# Mutants of a minibinder against a DUF2489 domain-containing protein

The starting design was a 93-residue helical minibinder, modelled with its second and third helices and the following loop against a DUF2489 domain-containing protein from Gammaproteobacteria.

Target sequence: MDVKDQEKIIDTCQSLVNDDINFIEGCRQLVSLRNQLNLENDSDFLPFVGVASETDGYPEPSIRENFSSDYLKRIDEEVSDYIALVRPSIVDACSALISKYKVL

Starting design: MEEKILELVEKQFPELYPLVERRLRRLVEEAYKAASLEEFIRKIAKVMLEEAENVKPDTPLGKLYKMLMEEYGEDEEGFEKILAKVIESGKKQ

Predicted starting complex, target first:
């Protein structure tokens, strides 16, 4: 894994902590990086995997206009409640990953 | 090769292509890492069926779901077949 990949992990984690990225999309990006970099054995990624798995049905922002407003209202409420529940764990996991890849 | 989904999207719904490609790539990656491929396919098929039931019919995504359901079926089993084909195609990358 090169420095460019480490920087992508750190930048995404920092964006999640700073609330500068859509929460679900940020978690999905970290899972994608985990898979692309063959980091399946790194348990520091497990919280993001859990969020991605629990939100598989949540539409990406760019396709929301394709869905009915009633559907979007329902799933937004469900996801908002879920995010509030898991956000502290995700912030902690981001801190762990930043610490892991920032040193060196 | 029968990766009709991406070819169909590229030709008929080009504005969706980057999003569909990204979503499918993510699904293939998750399928490769799933503890049970069968259970993963079942879960995602339910998600796709629910999306198909709640998409606006006159949008690009609504039209895509309509075309997929016409070819593969309007039920969970139809979406399972679609997902199996997508995952099989992804193995060749």
């Amino acid at each position: 894994m090169d420095v460019k990949d480490q920087e992508k992990i750190i930048d995404t984690c920092q964006s999640l902590v700073n609330d500068d990225i859509n929460f679900i999309e940020g978690c999905r990006q970290l899972v994608s990086l985990r898979n692309q970099l063959n980091l399946e054995n790194d348990s520091d990624f497990l919280p993001f995997v859990g969020v991605a798995s629990e939100t598989d049905g949540y539409p990406e922002p760019s396709i929301r206009e394709n869905f009915s407003s009633d559907y979007l209202k329902r799933i937004d409420e469900e996801v908002s409640d879920y995010i509030a529940l898991v956000r502290p764990s995700i912030v902690d996991a981001c801190s762990a990953l930043i610490s892991k890849y920032k040193v060196l | 090769m029968e990766e009709k989904i991406l070819e169909l999207v590229e030709k008929q719904f080009p504005e969706l292509y980057p999003l569909v490609e990204r979503r499918l790539r993510r699904l293939v990656e998750e399928a490769y890492k799933a503890a049970s491929l069968e259970e993963f396919i079942r879960k995602i098929a339910k998600v796709m069926l629910e999306e198909a039931e709640n998409v606006k019919p006159d949008t690009p995504l609504g039209k895509l779901y309509k075309m997929l359901m016409e070819e593969y079926g309007e039920d969970e089993e139809g979406f399972e077949k679609i997902l199996a084909k997508v995952i099989e195609s992804g193995k060749k990358q």

On binder helix 2, Leu19 lay against target Ser62 and Ile63, while Arg23 and Arg26 formed salt bridges with target Glu60. Helix 3 ran from target Ser53 and Asp56 toward Tyr71 and Arg74, and the loop after it met target Asn66 and Phe67.

All structures and binding outcomes here were computed, and none was measured. Each mutant was made from, and compared with, the best design up to that point, called the parent.

Mutant 1. The predicted effect of K56E on binding was neutral. In the binder's loop, Glu56 lost the lysine's hydrogen bond to the backbone of target Glu65 and rested on target Ser68 instead of Asn66 and Phe67. Its backbone-to-backbone hydrogen bond with target Asn66 survived, which may explain why a charge reversal was tolerated. The parent was kept.

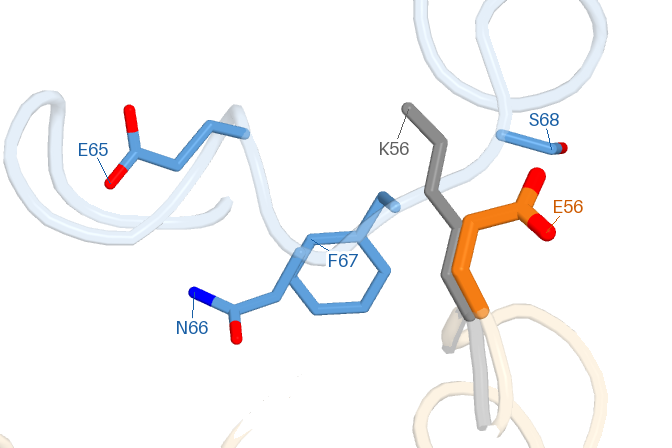
K56E beside target Glu65, Asn66, Phe67 and Ser68, with the old side chain gray, the new one orange and target residues blue. Here and below, any dashes link polar atoms that lie close in one sampled model; only those that persist from model to model count as bonds in the text.

Mutant 2. When the binder took on L19A, its predicted engagement with the target was greatly enhanced. Leu19 had packed against target Ser62 and Ile63, which alanine only grazed. Lost contact does not by itself explain a gain, but the leucine may have crowded helix 2 against this target loop. L19A was carried forward.

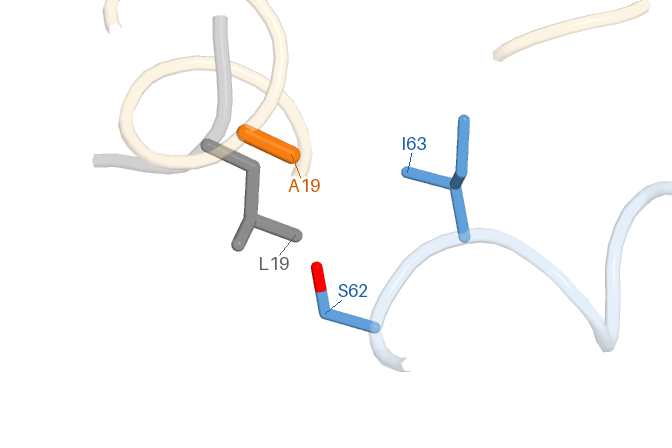
L19A beside target Ser62 and Ile63.

Mutant 3. E51L and T59E, when placed in the parent, seemed very unfavorable to modelled binding. Binder Glu51 had rested on target Phe67, and Thr59 had hydrogen-bonded to and packed against target Asn66. The mutant could not be placed reliably on the target, so its contacts were unknown and neither mutation could be singled out. Both were dropped.

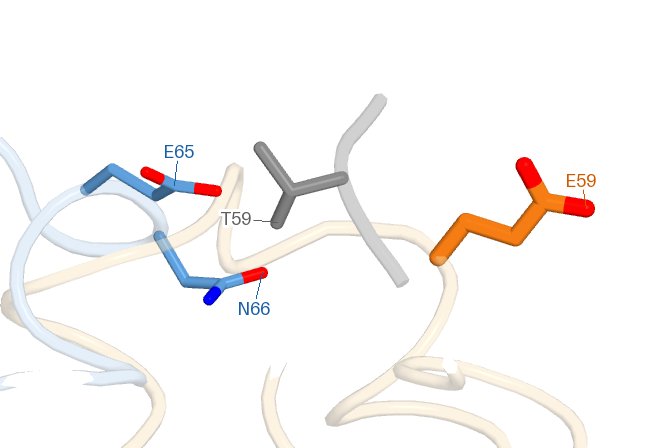
T59E near target Glu65 and Asn66, with the mutant laid onto the parent's pose.

Mutant 4. The computed effect of T59L on binding was strongly detrimental. Leucine lacks the hydroxyl that threonine could offer target Asn66, and it needs more room in the binder's loop. Either could have mattered, but the prediction gave no dependable complex to inspect. Thr59 stayed.

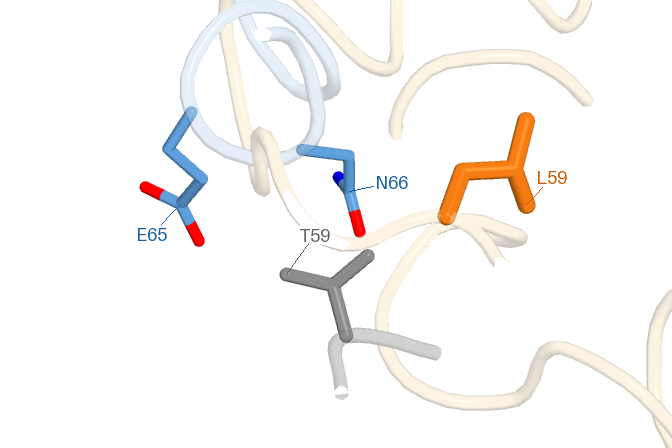
T59L near target Glu65 and Asn66, with the mutant superimposed on the parent's pose.

Mutant 5. With E30N and N54M, the binder's engagement was predicted to be impaired. On helix 2, Asn30 removed a negative charge near target Asp56 and hydrogen-bonded to target Asn35. At the end of helix 3, Met54 still touched target Tyr71 but lost the backbone hydrogen bond to target Ser68. Target Glu60 also switched from binder Arg23 and Arg26 to Arg22. The lost backbone bond may have outweighed the charge relief, though the mutations were not separated. Neither was kept.

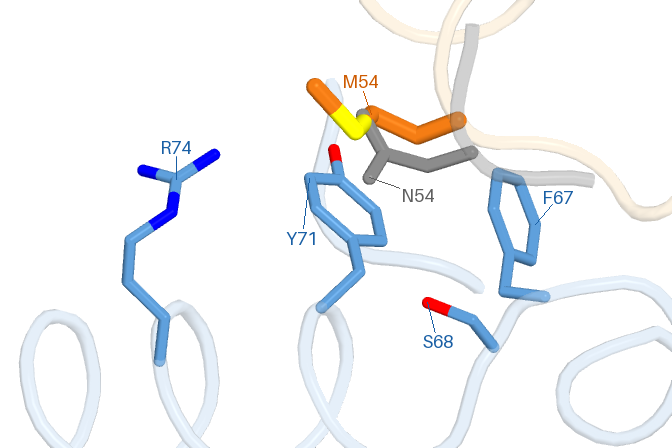
N54M beside target Phe67, Ser68, Tyr71 and Arg74.

Mutant 6. F40Q appeared unfavorable to predicted binding. Phe40, on binder helix 3, had only brushed target Asp56, and glutamine found no lasting partner on the target. Target Glu60 again moved to binder Arg22. The aromatic ring may have supported the binder's own helix packing in a way that a polar side chain could not. The parent was retained.

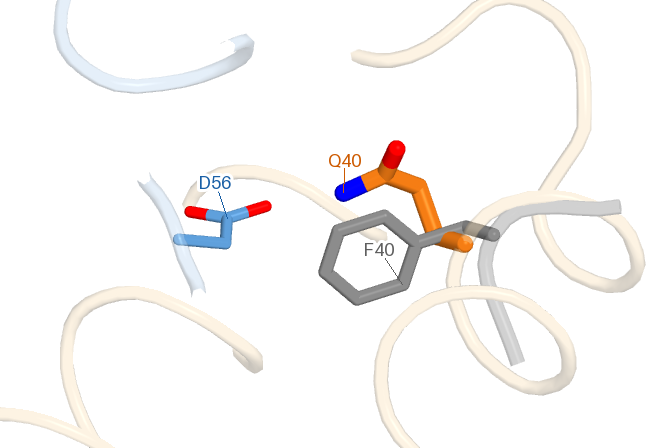
F40Q near target Asp56.

Mutant 7. The effect of T59G on modelled binding was severely detrimental. Glycine removed the side chain that had met target Asn66, and no trustworthy pose emerged. Since both a smaller and a larger residue had fared badly, bulk alone was an unlikely cause. The loop more probably depended on threonine's hydrogen bond and shape. The mutation was discarded.

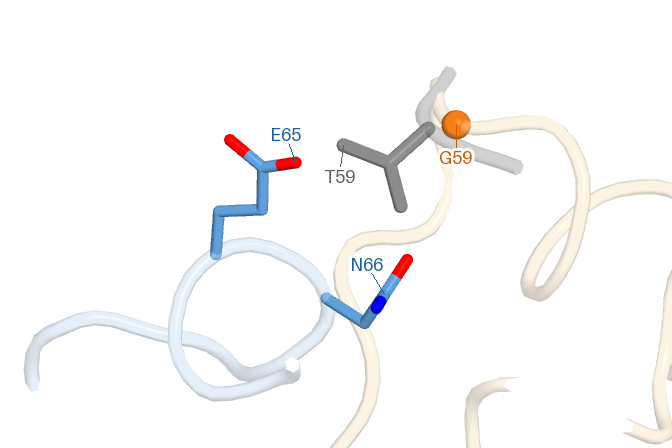
T59G beside target Glu65 and Asn66.

Mutant 8. Once the binder carried R23N and V55L, its expected engagement was greatly impaired. Binder Arg23 had formed a salt bridge with target Glu60, which neutral asparagine cannot do, and Val55 had sat against target Phe67. The mutant's position on the target was uncertain, leaving the cause unresolved. The parent stood.

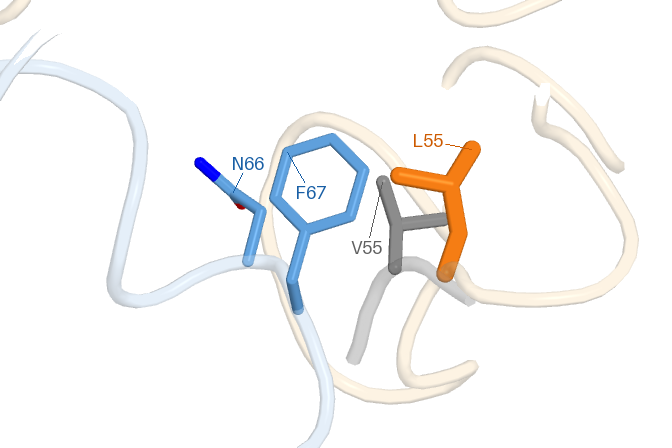
V55L beside target Asn66 and Phe67.

Mutant 9. V55F, placed alone in the parent, seemed highly unfavorable to computed binding. The compact valine had fitted between the binder's loop and target Phe67, whereas the phenylalanine mutant had no well-defined binding mode. The site probably lacked room for a larger side chain, a reading also consistent with the leucine of mutant 8. Val55 was kept.

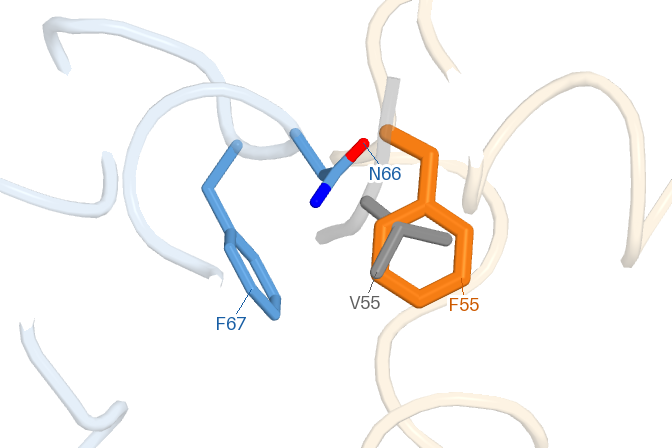
V55F beside target Asn66 and Phe67.

Mutant 10. The joint effect of R23N and E50L on predicted binding was neutral. Binder Asn23 hardly reached target Glu60, which paired with binder Arg22 instead. On helix 3, Leu50 kept the contact with target Tyr71 but gave up the salt bridge to target Arg74. Neither original salt bridge therefore looked essential, and V55L became the likelier cause of the loss in mutant 8. The parent was unchanged.

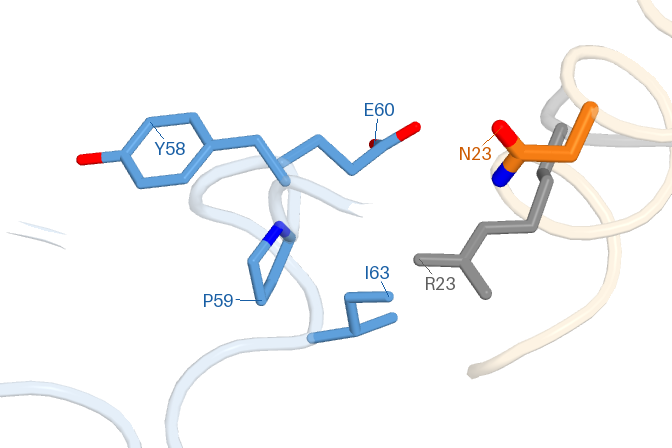
R23N beside target Tyr58, Pro59, Glu60 and Ile63.

Mutant 11. When the binder took on L16K, its modelled engagement was sharply impaired. Leu16, on helix 2, had made only glancing contact with target Ile63 and Asn66, and the mutant could not be positioned with confidence. A charge in a partly buried spot may have disturbed the binder's fold or its approach to the target loop. Leu16 stayed.

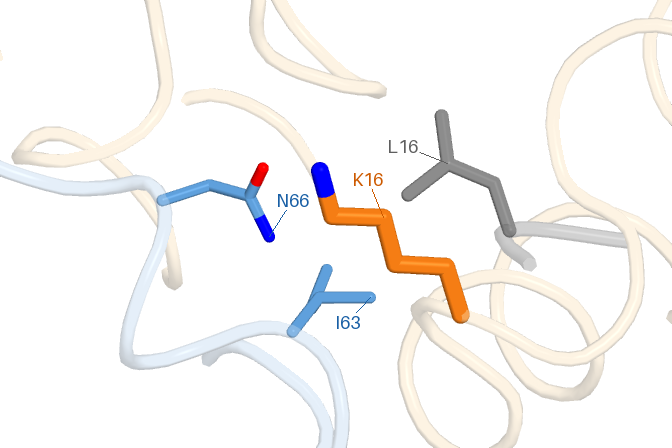
L16K near target Ile63 and Asn66, with the mutant laid onto the parent's pose.

Mutant 12. Together, E30K and V47L appeared very unfavorable to predicted binding. Binder Lys30 turned a like-charge pairing with target Asp56 into a salt bridge, but Leu47, on helix 3, lost the valine's packing against target Gly57. Binder Lys33 also parted from target Glu40. A glycine lets a helix approach closely, so the longer leucine may have fitted poorly, although neither mutation was tested alone. Both were dropped.

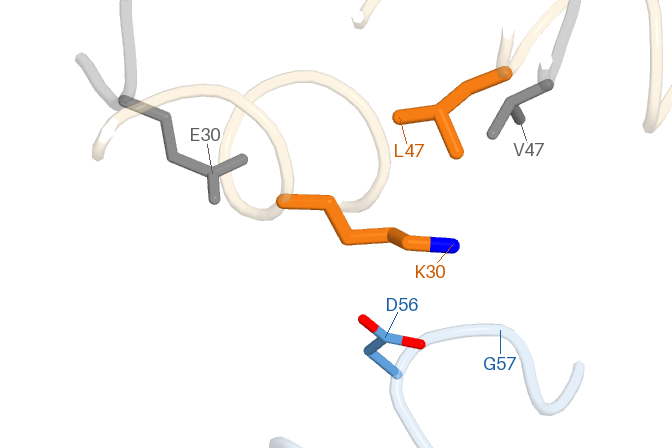
E30K and V47L near target Asp56 and Gly57, with the parent laid onto the mutant's pose.

Mutant 13. The computed effect of E80K on binding was favorable. Position 80, on binder helix 5, had no persistent target contact before or after. Elsewhere, target Glu60 left binder Arg23 and Arg26 for Arg22 and Ala19, and Arg23 settled against target Asp56. Similar shifts had accompanied losses in mutants 5 and 6, so the contacts did not explain the gain. A longer-range attraction to the acidic target was one possibility. E80K joined L19A in the parent.

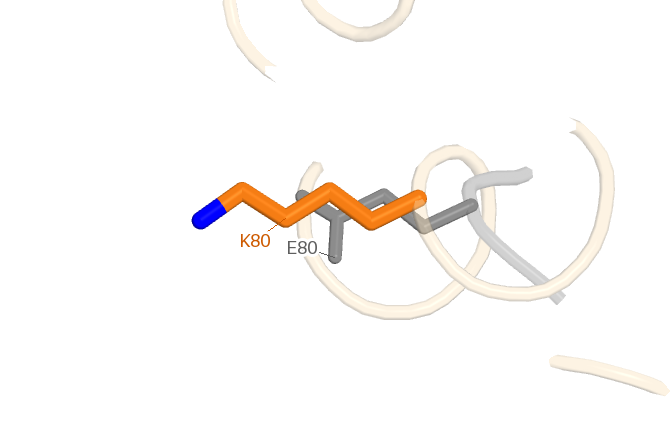
E80K, with no target residue near enough to be drawn.

Mutant 14. With N54M and T59Y, the binder's engagement was predicted to be greatly impaired. Binder Asn54 had shared a backbone hydrogen bond with target Ser68, and Thr59 had bonded to target Asn66. No reliable complex was obtained. The result matched earlier losses involving both positions, without showing how much each contributed. The parent was kept.

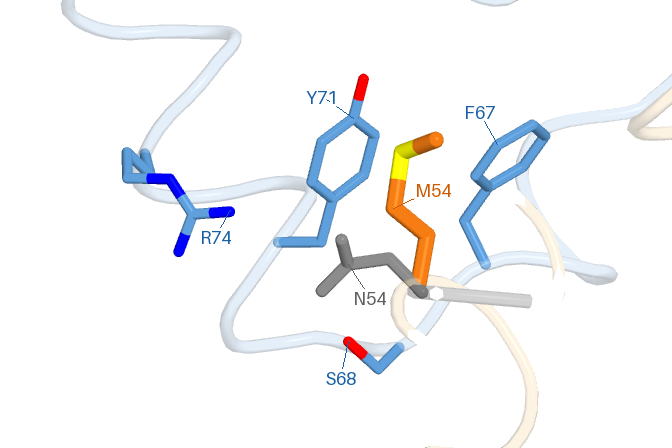
N54M beside target Phe67, Ser68, Tyr71 and Arg74.

Mutant 15. E29K, when placed in the parent, seemed strongly unfavorable to modelled binding. Glu29, on binder helix 2, had packed against target Asn35 despite lying near the like charge of target Glu40. Lysine held on to neither. Binder Arg23 also lost its salt bridge to target Asp56, and Glu30 its hydrogen bond to target Ser53, suggesting that the helix had shifted. Glu29 stayed.

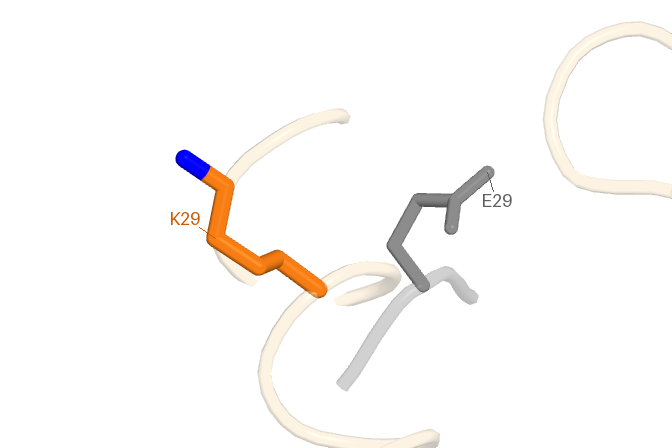
E29K, with the parent laid onto the mutant's pose and no target residue near enough to be drawn.

Mutant 16. The combined effect of E30L and K33E on predicted binding was favorable. On helix 2, Leu30 traded a hydrogen bond to target Ser53 for packing against target Val49, Ala52 and Ser53, a largely nonpolar patch suited to leucine. Binder Lys33 had lain against target Glu40, whereas Glu33 touched target Val49 and formed a salt bridge with target Arg34. Binder Glu29 also paired with that arginine, and binder Arg26 with target Asp56. Both better packing and better charge matching plausibly helped, and the mutations were carried forward as a pair.

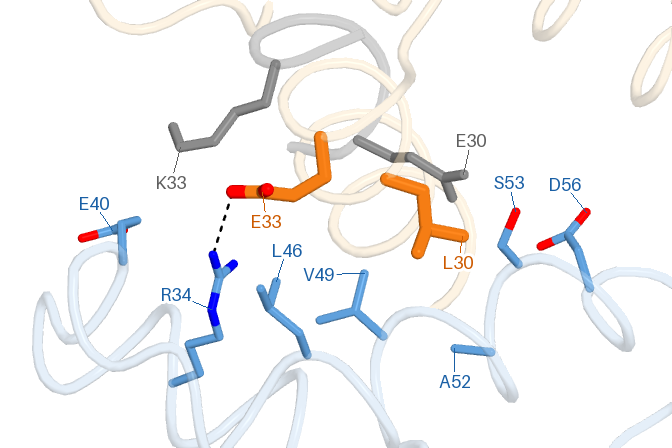
E30L and K33E among target Arg34, Glu40, Leu46, Val49, Ala52, Ser53 and Asp56.

Mutant 17. When the binder took on A19K and I44H, its expected engagement was severely impaired. Binder Lys19 reached target Ile63 as well as Glu60, and His44, on helix 3, reached target Ser53 as well as Asp56. However, binder Glu29 lost its salt bridge to target Arg34, Glu33 its packing on that residue, and Leu30 its contact with target Ala52. The larger side chains may have displaced helix 2, in keeping with the earlier preference for alanine over leucine at position 19, but neither was isolated. Both were discarded.

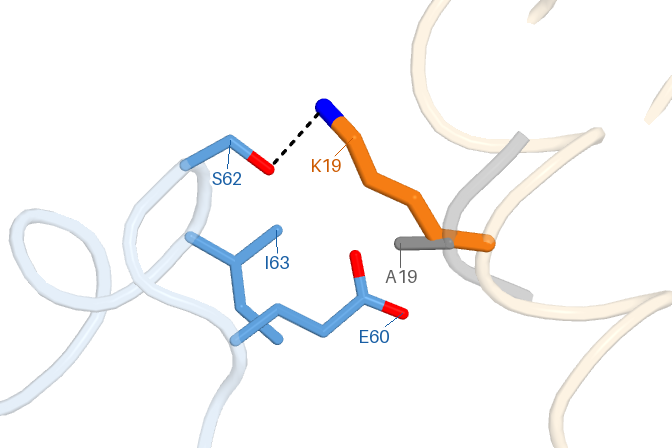
A19K beside target Glu60, Ser62 and Ile63.

The best design overall was mutant 16, which carried L19A, E30L, K33E and E80K. It was predicted to bind far better than the starting design, and its interface was modelled with confidence.

Final design: MEEKILELVEKQFPELYPAVERRLRRLVELAYEAASLEEFIRKIAKVMLEEAENVKPDTPLGKLYKMLMEEYGEDEEGFKKILAKVIESGKKQ

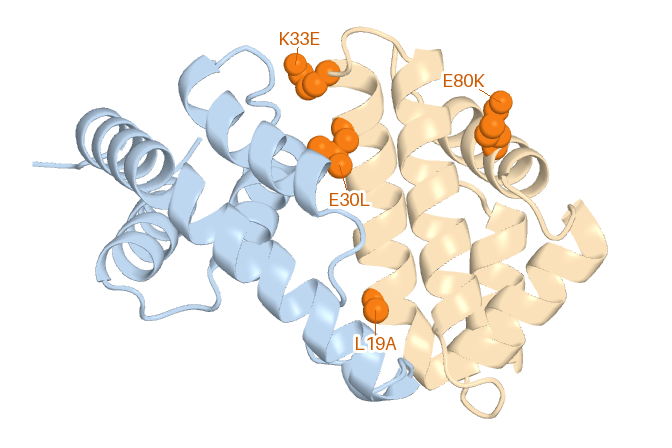
The final complex, with the target pale blue, the binder pale orange and the side chains that differ from the start as orange spheres.

Against this target, the predictions favored a close fit to the loop around target Asn66, Phe67 and Ser68. The binder supplied it with backbone hydrogen bonds from Asn54, Lys56 and Leu61, a compact valine at 55 and a hydrogen-bonding threonine at 59. On binder helix 2, they favored a small residue at 19, and a nonpolar one at 30 facing target Val49 and Ala52 together with acidic residues at 29 and 33 facing target Arg34. Binder arginines met target Asp56 and Glu60, though their pairings varied. Away from the interface, lysine was preferred to glutamate at binder position 80.

The predictions tolerated K56E and the R23N and E50L pair. They disfavored every tested replacement of binder Thr59, added bulk at 55, lysine at 29, and polar substitutes for Leu16 and Phe40, even though those two scarcely met the target. Changes at binder positions 44, 47, 51 and 54 lost only in combination with others, so the case for avoiding them was less certain.